# A nanobody against a UspA-family stress protein

The target was a nucleotide-binding universal stress protein of the UspA family, from Dehalogenimonas.

Target sequence: MNKFHTILVPVAGRPEDEDALEMACQLARLSGDVKVIVTNIISIDRSLPLDAEVESEIAKSEAILARFENLAKKFGYPIETNLLQARLVAPAIVDEAVEQKADAIVIGSAYKTRFGEFSLGDVVPYILQHAPCRVILNHRPASL

Starting nanobody, numbered sequentially along the chain: EVQLVESGGGLVQAGGSLRLSCVASGITVKDTFMAWYRQPPGNERDWVATIFGSKIIYADSVKGRFTVSRDNAKNTLYLQMNSLEPEDTATYYCWDGLRYIWGQGTLVTVSS

The two are predicted to dock like this:
């Protein structure tokens, strides 16, 4: 059985992100010496400085992270939260995994199609290709 | 500075009961994530129960038999273990989840 020391859970506030957090908490709770970091990325348009503080976006991010702190209490494992600003969400997640020395990225996805075919969107495939560590994908099928 | 000291372990026959205590110093038990874990001989550590505020969550294997409580005046967390089975034999650890601090453990042996 592989040991985890740091698990990164990127969230955007979708229902599948809650599933990802639940899985991460269950994995971490097995040993109790695992840090779970929940990260929300604010995408900053190139017309603005990267450190621009858009109050409405910051408020949305803080509300998402607060909700996930409450979910972590329900799931019975403590988390750390952070808010990041970046031009591109997926590279920022990979960079954060490196920065935090994450052993795993736990990501939620839900069934969706693009042009009539199954799609994971743009973020998940990028992370699967470039992650510095294991990626655990918790996927909601079409029937859920 | 933060210390967790477990006590109350010992030898007990199957079907018996035992209450473990975890006395905390340097933290306030009501304001943190606290948990009980156990490590059976030769096996990996298993989660037993977690308490944060008024919420308590139990592992399926102990639900209905074990009860977590606390005494805030004594800054002490308790694990009441009833209907003990040989598979409950383990070293039991108290844990502070915000600081990732463990107690030294207390051994519980359940004989058939």
């Amino acid at each position: 059985m592989n040991k985890f020391h740091t698990i990164l859970v990127p969230v955007a506030g979708r229902p599948e992100d809650e599933d990802a957090l639940e899985m991460a908490c269950q994995l971490a709770r097995l040993s109790g010496d695992v840090k779970v970091i929940v990260t929300n990325i604010i995408s900053i348009d190139r017309s603005l400085p990267l450190d621009a503080e858009v109050e409405s976006e910051i408020a949305k991010s803080e509300a998402i992270l607060a909700r996930f702190e409450n979910l972590a209490k329900k799931f019975g494992y403590p988390i750390e939260t952070n808010l990041l600003q970046a031009r591109l969400v997926a590279p920022a997640i990979v960079d954060e995994a490196v920065e935090q020395k994450a052993d795993a990225i736990v990501i939620g996805s839900a069934y969706k199609t693009r042009f009539g075919e199954f799609s994971l969107g743009d973020v998940v495939p990028y992370i699967l290709q470039h992650a510095p560590c294991r990626v655990i994908l918790n996927h909601r099928p079409a029937s859920l | 500075e933060v210390q967790l000291v477990e006590s109350g372990g010992g030898l007990v026959q199957a079907g018996g009961s035992l209450r473990l205590s975890c006395v905390a110093s340097g933290i306030t038990v009501k304001d943190t994530f606290m948990a009980w874990y156990r490590q059976p001989p030769g096996n990996e550590r298993d989660w037993v129960a977690t308490i944060f505020g008024s919420k308590i969550i139990y592992a399926d294997s102990v639900k209905g038999r074990f009860t977590v409580s606390r005494d805030n005046a004594k800054n002490t967390l308790y694990l009441q273990m009833n209907s003990l089975e040989p598979e409950d034999t383990a070293t039991y650890y108290c844990w502070d989840g915000l600081r990732y601090i463990w107690g030294q453990g207390t051994l519980v042996t359940v004989s058939s």

All structures and binding outcomes here were predicted from computed models of the interface, and none was measured.

## 1. Phe52 to Tyr and Gly97 to Val

Mutating binder Phe52 to Tyr and Gly97 to Val gave a nanobody predicted to bind far worse than the starting design, which remained the incumbent. Phe52, in CDR2, had rested against target Lys73, while Gly97, in CDR3, grazed target Pro78. The mutant could not be placed reliably on the target, perhaps because of the added bulk at either site.

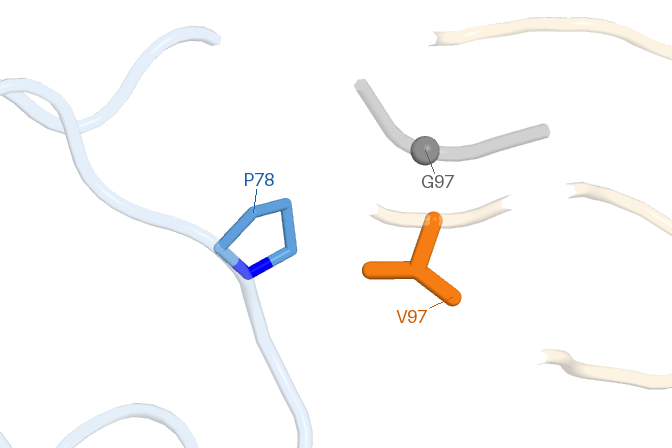
Binder Gly97 to Val is shown near target Pro78, with the old residue gray, the new one orange and the target blue. In every panel, a dashed line is a polar contact in that particular model; some don't hold up in repeat predictions, and the text doesn't count them.

## 2. Phe52 to Lys and Ile57 to Leu

With Phe52 to Lys and Ile57 to Leu, both in CDR2, the binder was predicted to bind far worse. Ile57 had only brushed target Lys74, Phe75 and Gly76. No dependable complex emerged, so repulsion between the new lysine and target Lys73 was only a possible cause.

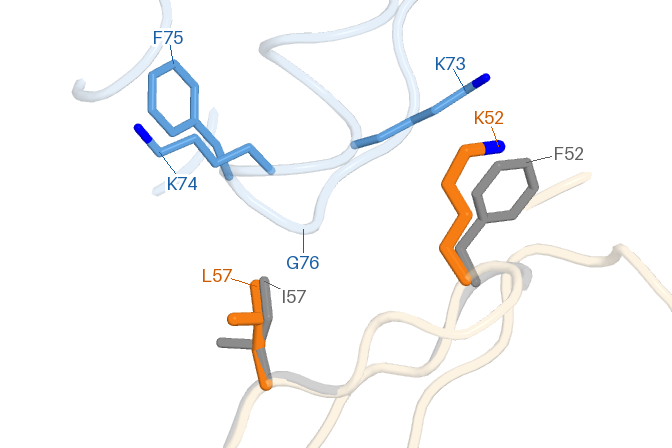
Binder Ile57 to Leu and Phe52 to Lys are overlaid on the incumbent's pose beside target Lys73 through Gly76.

## 3. Phe33 to Ile and Ile57 to Trp

Far worse binding was predicted for Phe33 to Ile with Ile57 to Trp. The binder's Phe33, in CDR1, had lain across target Lys73, Gly76, Tyr77 and Pro78. Losing that broad ring or accommodating tryptophan could each explain why the mutant found no convincing orientation.

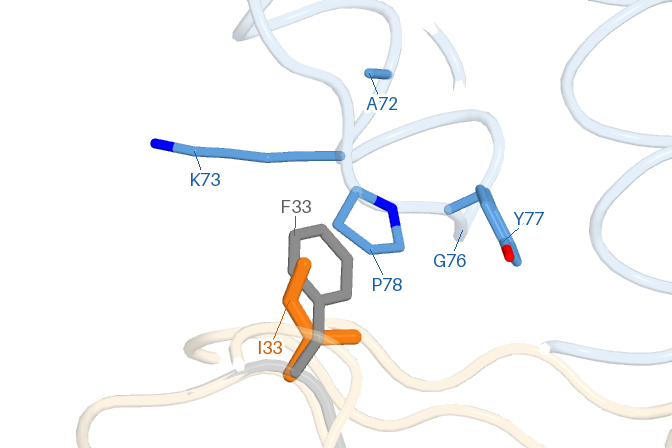
Binder Phe33 to Ile is overlaid on the incumbent's pose near target Lys73, Gly76, Tyr77 and Pro78.

## 4. Thr50 to Ala and Gly53 to Asp

The CDR2 mutant combining Thr50 to Ala and Gly53 to Asp was predicted to bind better and became the incumbent. Where glycine had lacked a steady partner, Asp53 formed a salt bridge with target Lys73. The charge pair probably outweighed two losses: Ala50 scarcely reached target Gly76, against which threonine had packed, and binder Phe33 lost contact with Lys73.

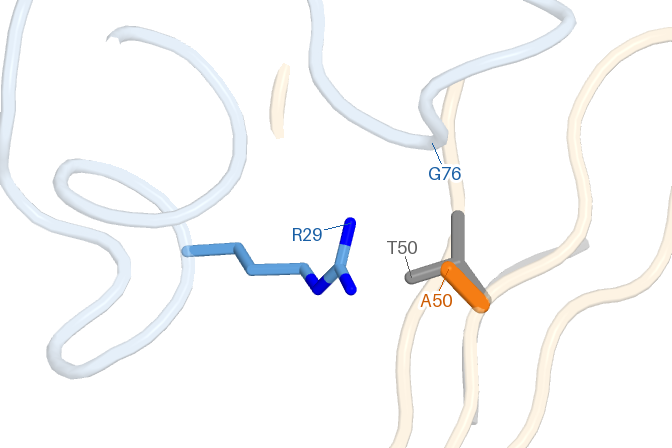
Binder Thr50 to Ala is shown with target Arg29 and Gly76.

## 5. Met34 to Leu and Ile57 to Val

Met34 to Leu and Ile57 to Val improved predicted binding, and both were kept. Binder Ile57 had leaned on target Phe75 in the incumbent, whereas the smaller valine met Lys74 and Gly76. Binder Ala50 also settled against Gly76, suggesting a closer fit of CDR2. Neither residue at position 34, in CDR1, made steady target contact, although an indirect effect remained possible.

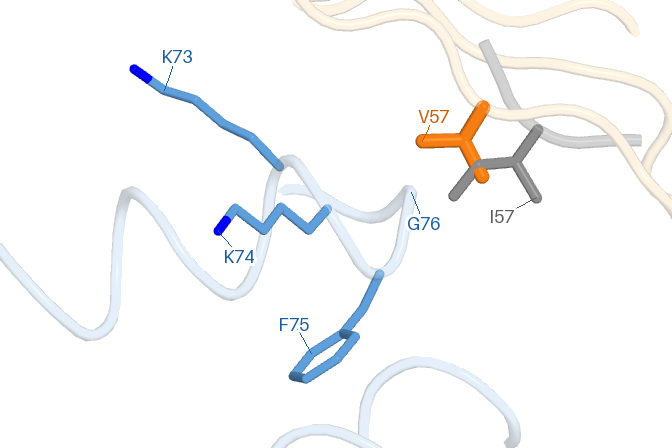
Binder Ile57 to Val is shown beside target Lys73 through Gly76.

## 6. Phe52 to Ser and Lys55 to Phe

Carrying Phe52 to Ser and Lys55 to Phe in CDR2, the next mutant was predicted to bind better and replaced the incumbent. Ser52 preserved the contact with target Lys73 without a ring. Binder Lys55 had also lain against Lys73, and phenylalanine extended that contact to target Lys74. Removing a positive charge beside two lysines plausibly helped, but the mutations were not separated.

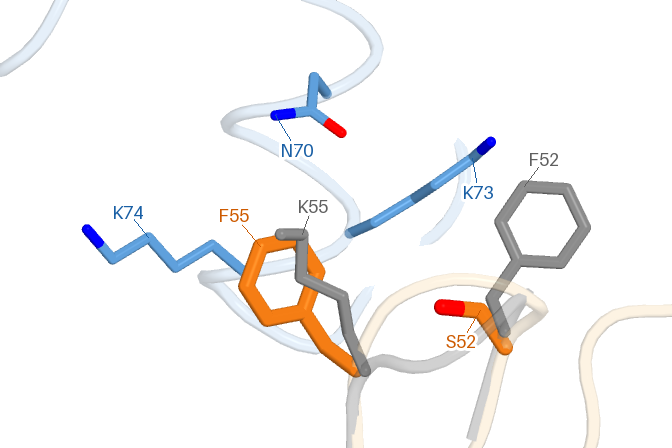
Binder Lys55 to Phe and Phe52 to Ser appear with target Asn70, Lys73 and Lys74.

## 7. Thr32 to Ser and Phe33 to Arg

The CDR1 mutations Thr32 to Ser and Phe33 to Arg made predicted binding far worse and were dropped. The mutant's placement was too uncertain to assign contacts. Since Thr32 had had no steady partner, the likelier cause was putting a flexible, charged side chain where a ring had covered target Gly76, Tyr77 and Pro78.

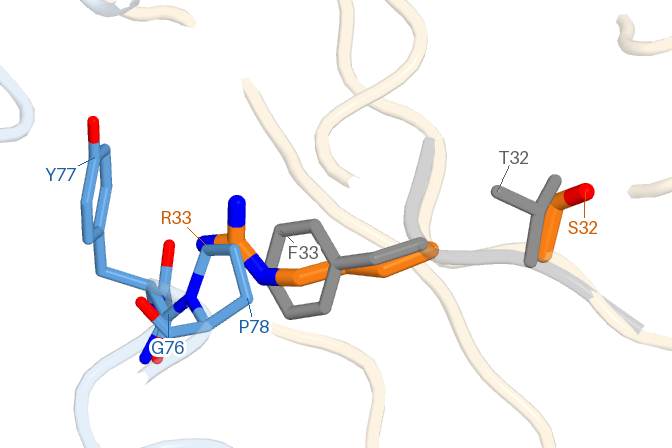
Binder Phe33 to Arg and Thr32 to Ser are overlaid on the incumbent's pose by target Gly76, Tyr77 and Pro78.

## 8. Ala50 to Ser and Phe55 to Asp

Ala50 to Ser with Phe55 to Asp yielded a mutant predicted to bind better, and it became the incumbent. Binder Ser50 stayed against target Gly76 and added a hydrogen bond to its backbone. Asp55 retained phenylalanine's contacts with target Lys73 and Lys74 while forming a salt bridge to the latter. Either new polar interaction could have supplied the gain.

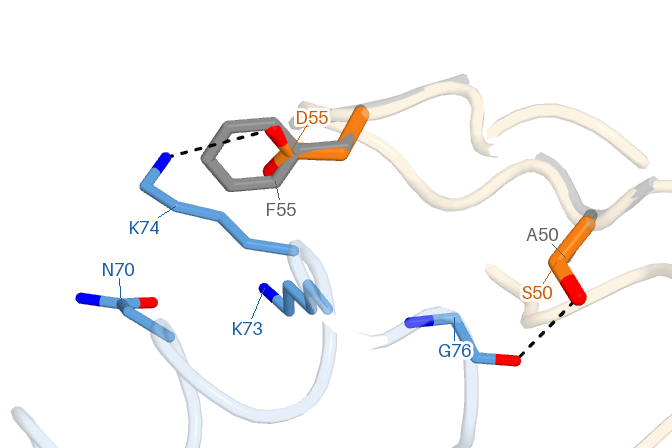
Binder Phe55 to Asp and Ala50 to Ser appear with target Lys73, Lys74 and Gly76.

## 9. Asp53 to Ser and Tyr100 to Phe

After Asp53 to Ser and Tyr100 to Phe, predicted binding was about the same, so the incumbent stayed. The salt bridge to target Lys73 became a hydrogen bond. In CDR3, Phe100 kept tyrosine's contacts with target Asp33 and Val34 and added Gly32 and Lys35, but binder Trp102 lost its hold on Asp33. Gains and losses may have cancelled.

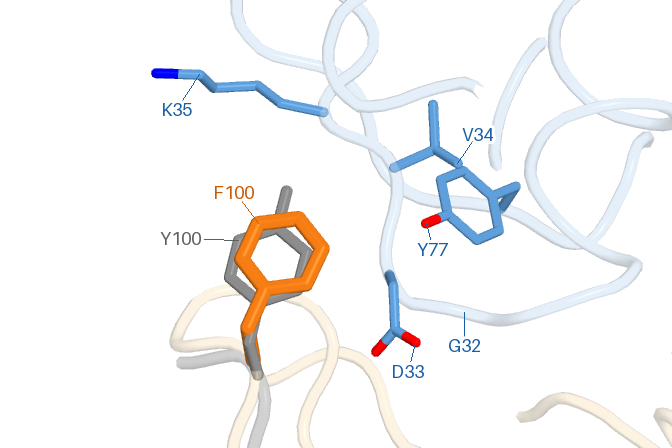
Binder Tyr100 to Phe is shown with target Gly32 through Lys35.

## 10. Leu98 to Ile and Tyr100 to His

The CDR3 mutations Leu98 to Ile and Tyr100 to His left predicted binding essentially unchanged and were not retained. Either residue at binder position 98 merely skimmed target Pro78. His100 gave up target Val34 but hydrogen-bonded to Asp33, apparently an even exchange.

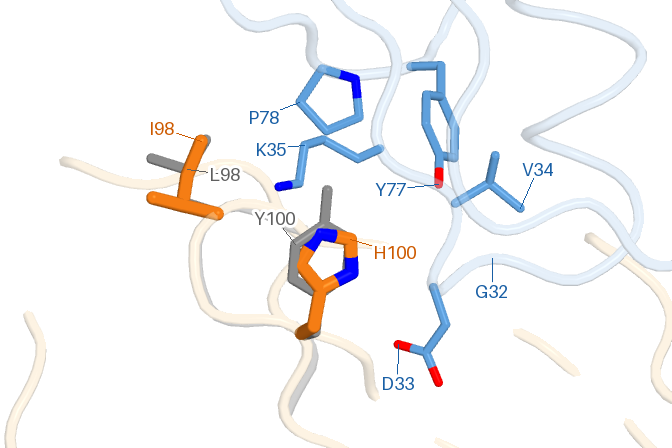
Binder Tyr100 to His and Leu98 to Ile appear with target Asp33, Val34 and Pro78.

## 11. Ser50 to Asp and Ser54 to Gly

The mutant bearing Ser50 to Asp and Ser54 to Gly was predicted to bind far worse than the incumbent. It gave no trustworthy complex. A carboxylate may have been poorly accommodated where Ser50 had bonded to the backbone of target Gly76. Ser54 had only grazed target Lys73, though glycine could have loosened CDR2.

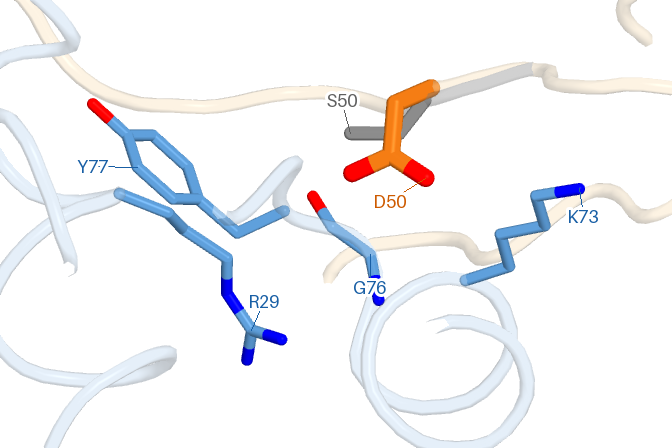
Binder Ser50 to Asp is overlaid on the incumbent's pose near target Arg29, Gly76 and Tyr77.

## 12. Phe33 to Pro and Ser50 to Thr

Predicted binding fell sharply with Phe33 to Pro and Ser50 to Thr, and the incumbent stood. Binder Pro33 reached only target Pro78, abandoning Gly76 and Tyr77, and binder Asp55 and Trp102 also lost packing. Because Thr50 preserved the hydrogen bond to Gly76, proline seemed the larger liability.

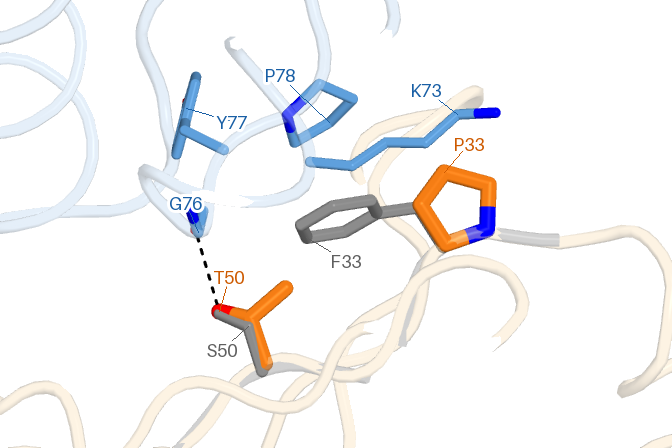
Binder Phe33 to Pro and Ser50 to Thr appear with target Gly76, Tyr77 and Pro78.

## 13. Phe33 to Leu and Asp55 to Ser

With Phe33 to Leu and Asp55 to Ser, the nanobody was predicted to bind worse than the incumbent. Leucine still covered target Gly76, Tyr77 and Pro78, but Ser55 lost the salt bridge and hardly met either target lysine. Binder Trp102 also parted from target Asp33. A new hydrogen bond from binder Tyr100 to the target's Val34 backbone evidently did not compensate.

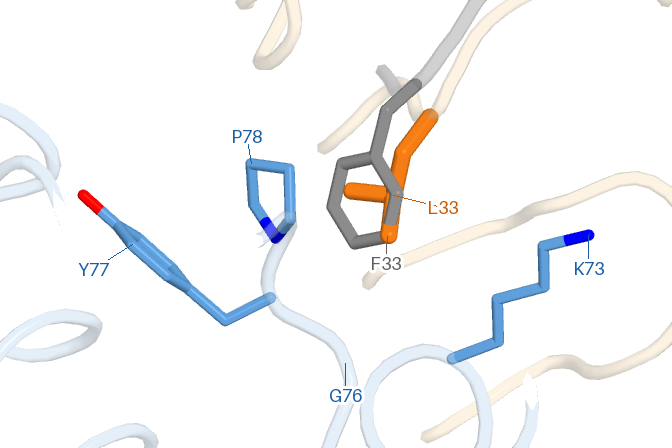
Binder Phe33 to Leu is shown with target Gly76, Tyr77 and Pro78.

## 14. Asp53 to Tyr and Asp55 to Thr

Asp53 to Tyr together with Asp55 to Thr worsened predicted binding, and neither was kept. Binder Tyr53 found no steady partner, and Thr55 touched only target Lys73. Both salt bridges were gone, the simplest explanation for the decline.

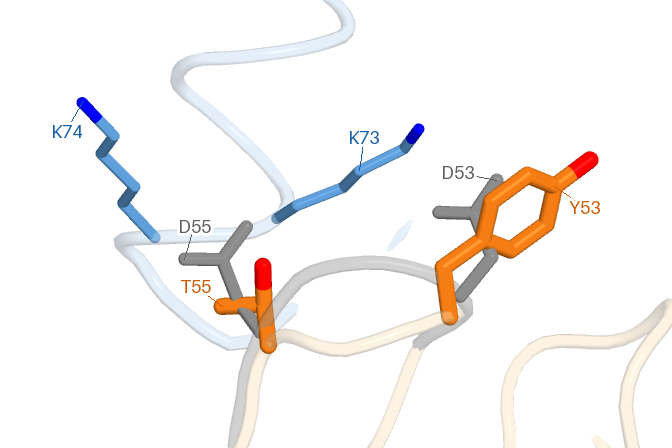
Binder Asp55 to Thr and Asp53 to Tyr appear beside target Lys73 and Lys74.

## 15. Ser50 to Thr and Asp55 to Phe

Combining Ser50 to Thr with Asp55 to Phe produced a mutant predicted to bind worse than the incumbent. Thr50 kept the bond to target Gly76, while Phe55 lay against both target lysines without a salt bridge. That loss may have mattered, although binder Val57 and Trp102 also lost packing against target Lys74 and Asp33, respectively.

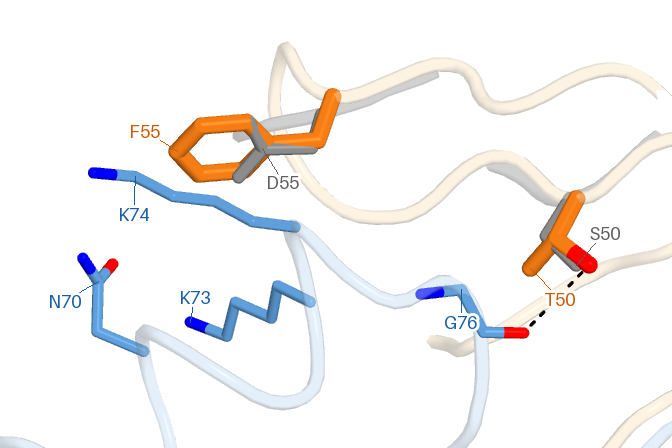
Binder Asp55 to Phe and Ser50 to Thr appear with target Lys73, Lys74 and Gly76.

## 16. Asp55 to Phe and Tyr100 to Phe

Asp55 to Phe paired with Tyr100 to Phe was predicted to bind about as well as the incumbent, which stayed. The salt bridge to target Lys74 again disappeared, but binder Phe100 spread across target Gly32 through Lys35. As in mutant 9, this wider contact may have offset a lost charge pair.

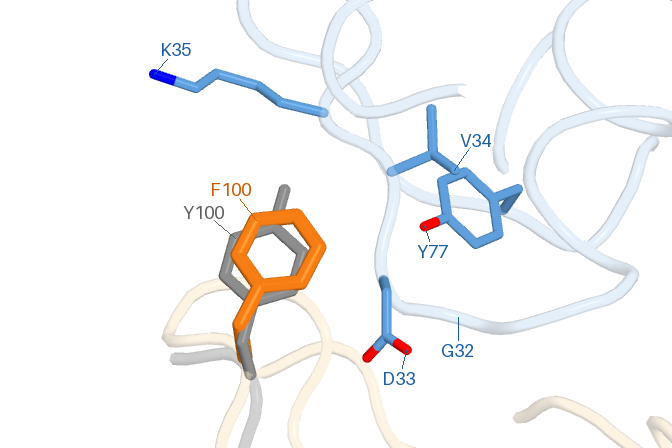
Binder Tyr100 to Phe is shown near target Gly32 through Lys35 and Tyr77.

## What the predictions favored

Mutant 8 was the best design overall and was predicted to bind far better than the start. It carried Leu34, Ser50, Ser52, Asp53, Asp55 and Val57.

Final sequence: EVQLVESGGGLVQAGGSLRLSCVASGITVKDTFLAWYRQPPGNERDWVASISDSDIVYADSVKGRFTVSRDNAKNTLYLQMNSLEPEDTATYYCWDGLRYIWGQGTLVTVSS

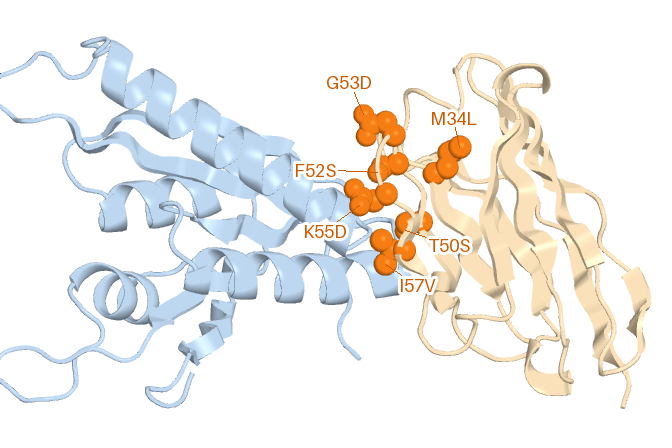
The final complex is shown with the target pale blue, the binder pale orange and side chains differing from the start as orange spheres.

The predictions favored acidic residues at binder positions 53 and 55, facing the target's helical Lys73 and Lys74. Compact neighbors accompanied them: Ser52, Val57 and Ser50, whose hydroxyl suited the backbone of target Gly76. Binder Phe33 covered the target loop from Gly76 to Pro78, and every mutant replacing it fared worse, though always with a second mutation.

Position 100 accepted tyrosine, phenylalanine or histidine in the pairs tried. The binder's Tyr37, Trp47, Trp95 and Trp102 completed the interface around target Arg29 through Asp33, with Trp95 also reaching Tyr77 and Pro78, but were never varied.

With the caution that mutations always came in pairs, the predictions argued against losing the ring at binder position 33, placing aspartate at 50, bringing lysine near the target's lysines, or surrendering a salt bridge without a compensating contact.